# Fitting a nanobody to a bacterial carbonic anhydrase

The nanobody covers a patch of bacterial carbonic anhydrase where helices meet strands and loops, offering a mix of hydrophobic, polar and charged side chains.

Target sequence: MEKLYKGIHEFKESHFKKEEDFFKRLSEEQAPEVLFITCSDSRVDPNLVTQSKPGELFIVRNVGNIIPPYDSIKDKNNVAAAIEFAVLSLKIKDIIVCGHSNCGAMQAIFKDEKELNNMPHLRDWLKLALPVKKMIERYYPNAQGESRQRIVEEENILAQLQNIQTYPFVAQALEQGSLHLHGWYYDIGSGSMFAYNPEKDIFEEIRYGKNA

Starting nanobody: DVQLVESGGGLVQPGGSLRLSCAASGFIYGYYNLGWFRQAPGKEREFIGAIRWIGGPKYYAVSEKGRFTISRDNSKNTLYLQMNSLRPEDTAVYYCAAIPRRILGQYKTEDVDYWGQGTLVTVSS

The two are predicted to dock like this:
Amino acid sequence: MEKLYKGIHEFKESHFKKEEDFFKRLSEEQAPEVLFITCSDSRVDPNLVTQSKPGELFIVRNVGNIIPPYDSIKDKNNVAAAIEFAVLSLKIKDIIVCGHSNCGAMQAIFKDEKELNNMPHLRDWLKLALPVKKMIERYYPNAQGESRQRIVEEENILAQLQNIQTYPFVAQALEQGSLHLHGWYYDIGSGSMFAYNPEKDIFEEIRYGKNA
Amino acid sequence: DVQLVESGGGLVQPGGSLRLSCAASGFIYGYYNLGWFRQAPGKEREFIGAIRWIGGPKYYAVSEKGRFTISRDNSKNTLYLQMNSLRPEDTAVYYCAAIPRRILGQYKTEDVDYWGQGTLVTVSS
């Protein structure tokens, strides 16, 4: 806890004081244009990897960057509420589902259910990704090693992009052209971000400027 | 299991309109584009059109562009075929199809992983 107390002090005495007018304007309202849905993995920091400032990204994090299908929601759901608020109230223009390399959730979906009995809420949450497991087993039976792990992580992103389209207000905004969906894959080891290209059915490295 | 269930077929007069529906269920999570084929009596099954799973271009057979419109209600996972200015030549069994997203461009019957049961459309006086 000592390190966090020191960090809070340093933020206020340095970064905040240098940007005081910015934070004063920020205190009145937020106007993000992007909903950023990603994993809770401590190695993924949305503002850092996009070089974004406070107020630019509306961020949702969970284990496995999972979005429940709309018709699967029976009770209160944090992800659904956040999507509803971002789309209908904040009027965001872009939704990014960002998965990542070495994802523990995507490894856990291949464990026997009994290995997760001591974590019943995690076990039940990961059942939302069972369709991904079945798809990998059916269509990638010969995939092995690190390349298999990446295929699982990438296919999960696409499964979540399909799931978010089951939300009626998302589907409507996409049809009207006021909202766009993006699938991103963050490779922690290289620092590279890849975006899904639906025209080619591949994840391509995001490059800026010179690589056109 | 992927399941495709067509509905909306029937008898219609020349010049009329019909809207076909295809309810999709099962494991169609980002792996399949959805499309329509038809089979007239004594003919092979032919591609009509398809729509990409995440948006993007719609693919039509050239002869049907302009009279037929494909749309999708992602909230209900339902594919539609709106058919206008119907002709006797449009009489066929209409099939919903699930095509792997990795297959790009013009679609053939061999590309289809899952078929619906079909719905009959009869265009006659």

All structures and binding effects here are computed estimates that only experiments could confirm. Each round mutates the template, the best nanobody so far. Numbering is sequential along each chain, not an antibody scheme. Mutations are always in the nanobody, and residues numbered above 125 always belong to the target.

## CDR1 and CDR3

Problem 1. Nanobody Y32 hydrogen-bonds to target Y139, while R102 hydrogen-bonds to Y140 and forms salt bridges with E155 and D201. What does Y32F/R102G do?

Solution. It ranks worse. F32 only grazes Y139, and G102 hardly reaches D201. Losing the hydroxyl, the positive charge or both probably accounts for this.

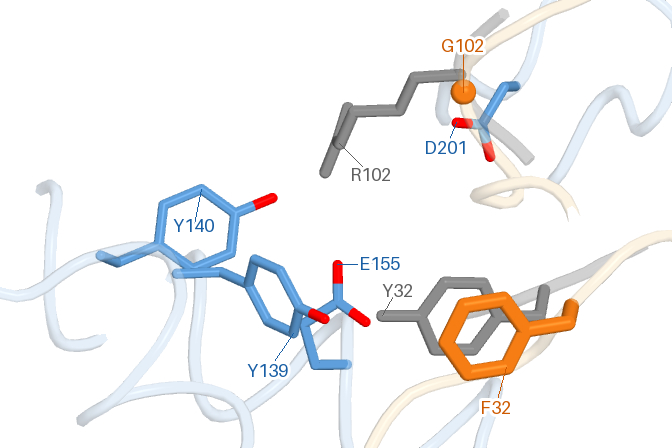
Y32F/R102G, with old side chains gray, new ones orange, and target Y139, Y140, E155 and D201 blue. Dashes in these pictures mark polar contacts in a single prediction; the description keeps to bonds found in a majority of the models.

Problem 2. Y29 rests against P131, A159, Q162 and N163, and L104 against K200. How does Y29E/L104I fare?

Solution. It is predicted to be harmless, but is not adopted. E29 merely brushes M135 and Q162, while I104 still meets K200, suggesting that the tyrosine's broad contact is dispensable.

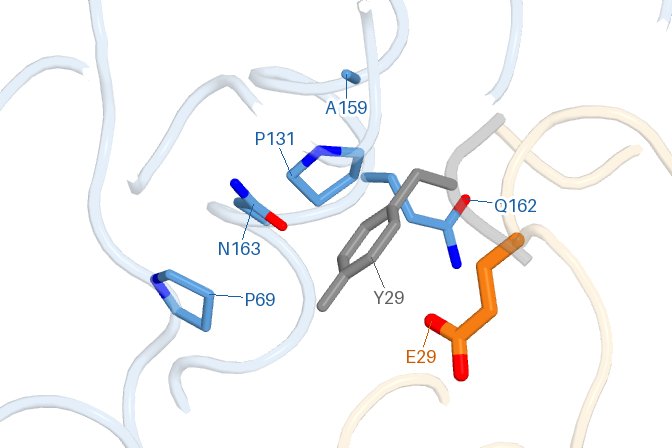
Y29E near target P131, A159, Q162 and N163.

Problem 3. R102 pairs with E155 and D201, and L104 lies against K200. What follows from R102N/L104D?

Solution. The predicted loss is large, and the nanobody cannot be placed reliably. Removing a positive charge and adding a negative one probably suits this acidic region poorly.

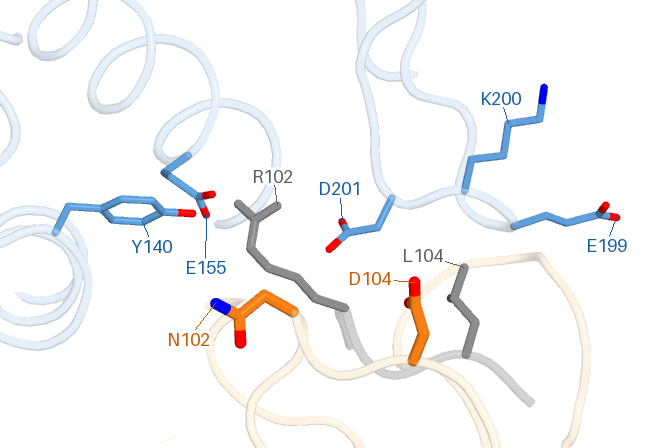
R102N/L104D with target Y140, E155, E199, K200 and D201.

Problem 4. R101 also forms salt bridges with E155 and D201, and Y114 hydrogen-bonds to R138. What about R101I/Y114W?

Solution. By the model, this variant is far less likely to bind, and its position is uncertain. Isoleucine cannot form salt bridges, a plausible cause, though the bulkier W114 may contribute.

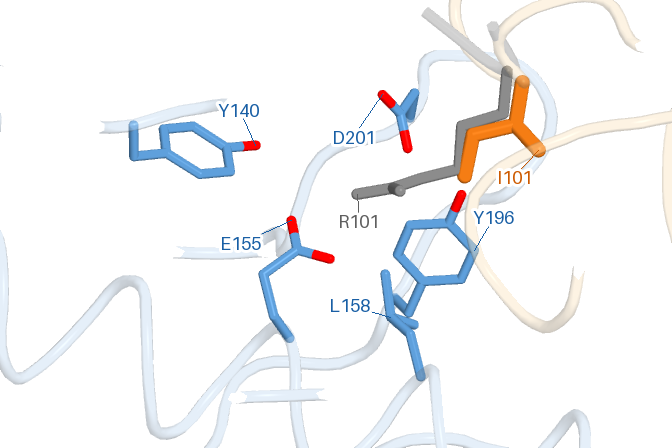
R101I overlaid on the template's pose, near target E155, L158 and D201.

Problem 5. I28 has no consistent contact with the target. Does I28Q matter?

Solution. The ranking is about unchanged, so the template stays. Q28 skims Q162, and nanobody Y59 gains a hydrogen bond to E199, but neither appears to add much.

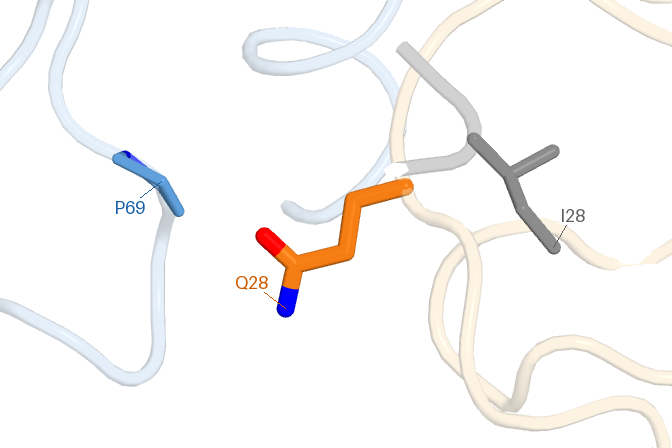
I28Q shown with target P69.

Problem 6. R102 engages Y140, E155 and D201. What does R102I do alone?

Solution. The predicted effect is negative. I102 keeps only a faint contact with D201. Arginine's charge and hydrogen bonding seem useful here, consistent with the glycine and asparagine variants.

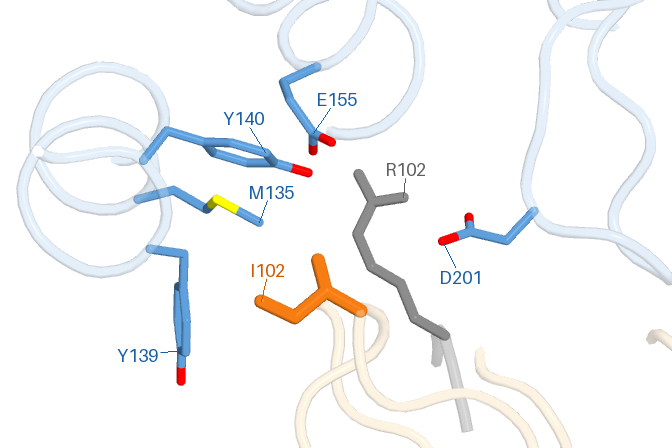
R102I near target Y140, E155 and D201.

## CDR2 and its neighboring loops

Problem 7. W53 nestles among L158, L161, Q162 and Y196, with a backbone hydrogen bond to Q165, while I54 touches L161. How does W53T/I54Q compare?

Solution. It ranks far worse, with no dependable binding geometry. Two polar replacements probably cover this largely hydrophobic patch badly, though their effects cannot be separated.

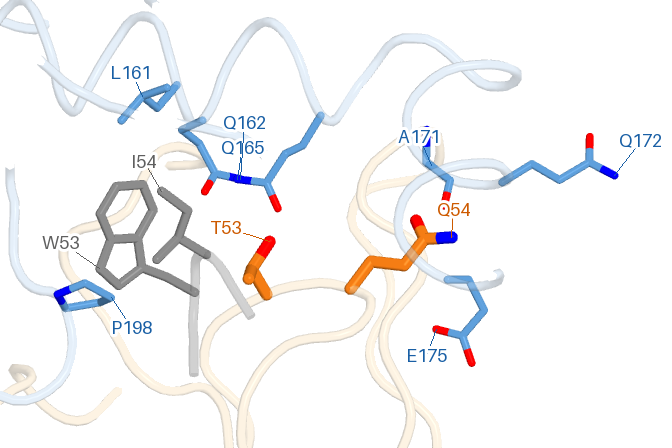
W53T/I54Q overlaid on the template's pose, near target L161, Q162 and Q165.

Problem 8. Y31 leans on M135 and Y139, and W53 covers the patch around L161. What happens with Y31V/W53L?

Solution. The pair is predicted to be harmful. The nanobody shifts, and V31 meets P131, V132 and M135. L53 retains Q162 and Q165 but loses L158, L161 and Y196, suggesting that leucine cannot span the patch.

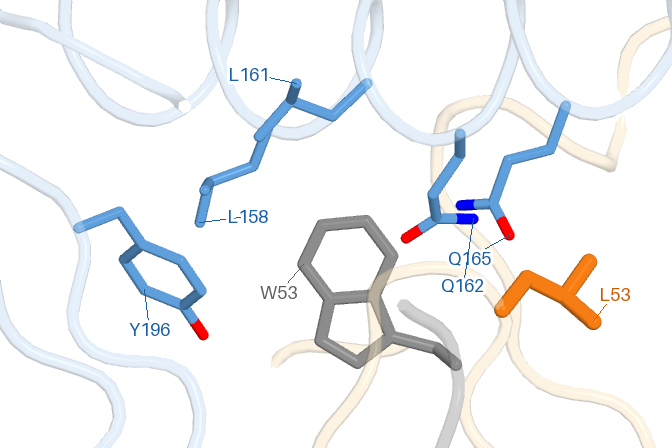
W53L among target L158, L161, Q162, Q165 and Y196.

Problem 9. I54 touches L161, and P57 sits against E199. What is the effect of I54V/P57N?

Solution. This is a predicted gain, and both mutations enter the template. In a shifted pose, V54 meets Y196 and P198, N57 hydrogen-bonds to E199, and CDR1 contacts rearrange. The new packing, the amide's bond or both may be responsible.

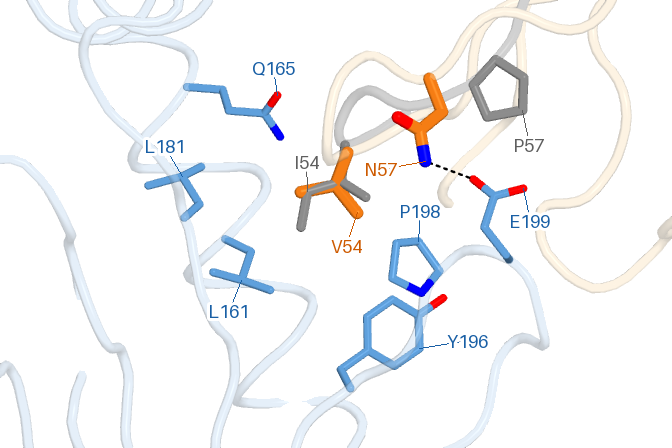
I54V/P57N with target L161, Y196, P198 and E199.

Problem 10. R52 now forms a salt bridge with E199, and R101 with E155 and D201. How does R52K/R101E fare?

Solution. The predicted effect is strongly negative, and no trustworthy pose emerges. Lysine preserves its position's charge, so the likelier cause is E101 repelling the two target acids.

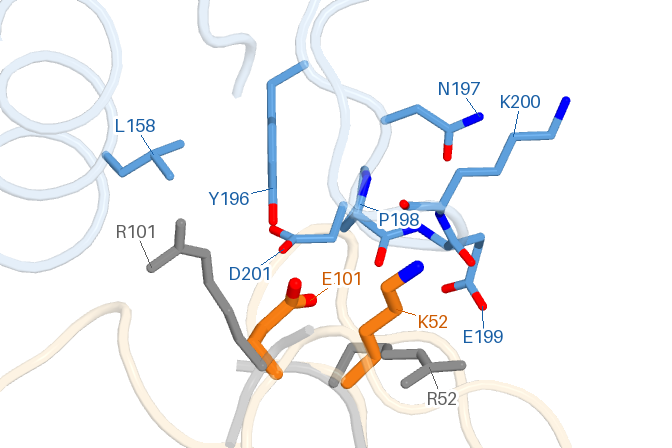
R52K/R101E overlaid on the template's pose, near target E199, K200 and D201.

## Around the CDR1 contacts with the helices

Problem 11. G30 only brushes M135. What does G30S do?

Solution. It ranks better and joins the template. S30 contacts L158, while I28 settles against M135, Y29 against Q162 and Y31 against Y139. The small side chain may fill a gap and reseat the loop.

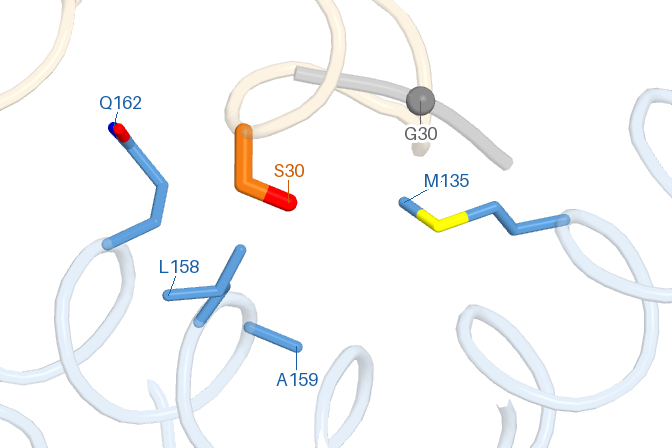
G30S, with the old nanobody overlaid on the new pose, near target M135, L158, A159 and Q162.

Problem 12. F27 rests on P131, and R52 pairs with E199. What comes of F27A/R52F?

Solution. The predicted effect is neutral, and the template stays. A27 loses contact, F52 lies against E199, and nanobody D1 gains a salt bridge to R138. The old interactions seem either minor or compensated.

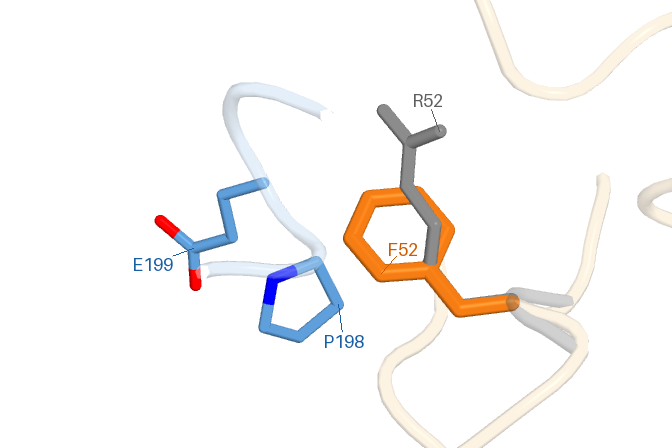
R52F beside target P198 and E199.

Problem 13. Y31 contacts Y139, and R101 bridges E155 and D201. Where does Y31W/R101V rank?

Solution. It ranks far worse and has no reliable placement. Every R101 replacement so far accompanies a large predicted loss, implicating its salt bridges, although each comes with another mutation.

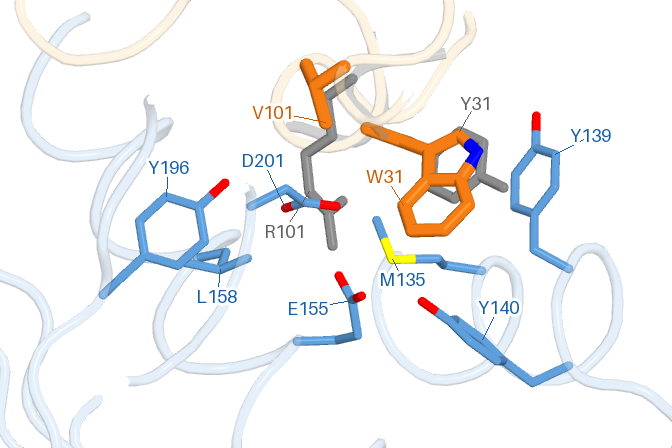
Y31W/R101V overlaid on the template's pose, near target M135, Y139, E155 and D201.

Problem 14. I28 touches M135 and Y139, and R52 pairs with E199. What about I28T/R52K?

Solution. By the model, this variant is more likely to bind, and it becomes the template. T28 keeps M135, while K52 touches E199 without a salt bridge. These contacts do not explain the gain, but the result further implicates R101E in round 10.

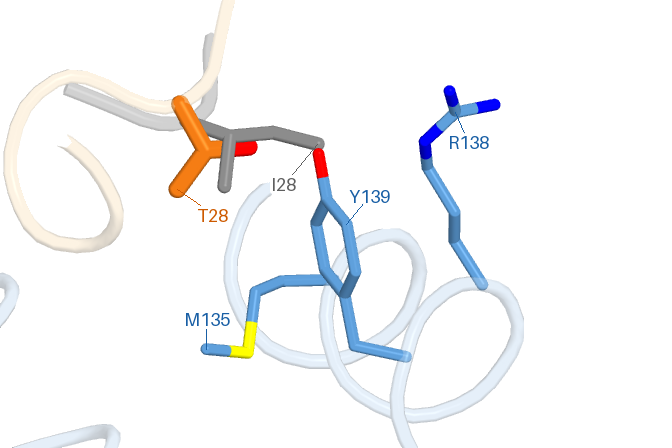
I28T near target M135, R138 and Y139.

## The surface around Y196 and E199

Problem 15. Y29 lies against Q162, and N57 hydrogen-bonds to E199. What does Y29L/N57E change?

Solution. It brings a predicted loss. L29 scarcely reaches Q162, and E57 puts a negative charge beside E199. Repulsion is the likelier cause, since replacing Y29 is tolerated in round 2.

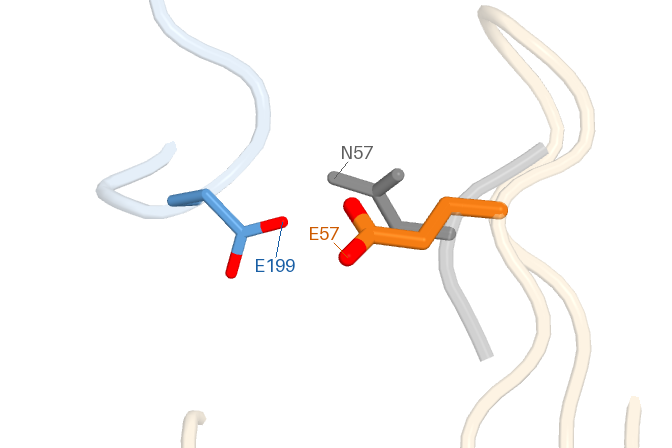
N57E beside target E199.

Problem 16. G55 makes no lasting target contact. How does G55F fare?

Solution. It ranks worse. F55 reaches L161, L181, H182, Y196 and P198, but the nanobody shifts. W53 loses L161 and its backbone bond to Q165, and K52 leaves E199. The ring probably displaces interactions worth more than those it adds.

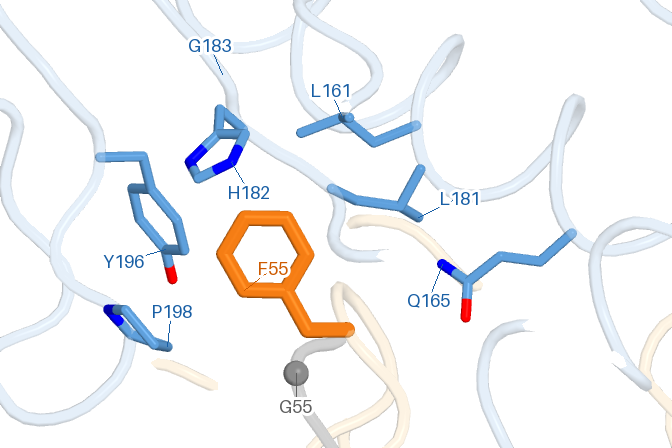
G55F among target L161, Q165, L181, H182, Y196 and P198.

## The whole interface

The best design comes from round 14. It carries I28T/G30S/R52K/I54V/P57N, ranks far better than the start, and has a confidently predicted interface.

Final nanobody: DVQLVESGGGLVQPGGSLRLSCAASGFTYSYYNLGWFRQAPGKEREFIGAIKWVGGNKYYAVSEKGRFTISRDNSKNTLYLQMNSLRPEDTAVYYCAAIPRRILGQYKTEDVDYWGQGTLVTVSS

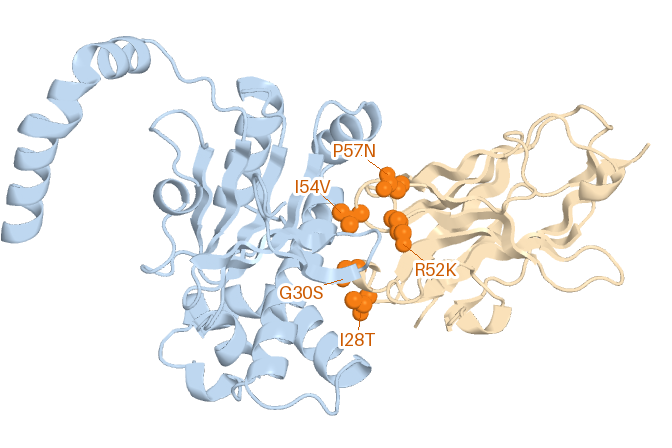
The final complex, with the target pale blue, the nanobody pale orange and mutated side chains as orange spheres.

The predictions favor two apparent anchors: a positive R101 facing target E155 and D201, and a large aromatic W53 spanning L158, L161, Q162 and Y196. Both are inferred from paired mutations. Arginine is also favored at 102 in the starting design, although it is not among the final contacts.

Around these anchors, the predictions favor modest side chains: serine at 30 against L158, and valine at 54 by Y196 and P198 together with asparagine at 57 bonding to E199. T28 and K52 are likewise favored as a pair, while Y31 and Y32 remain against Y139. Positions 27, 29 and 52 appear more permissive.

The changes to avoid, by the model, are placing acids near E155, E199 or D201, removing the CDR3 arginines, shrinking W53, and adding a bulky ring at 55.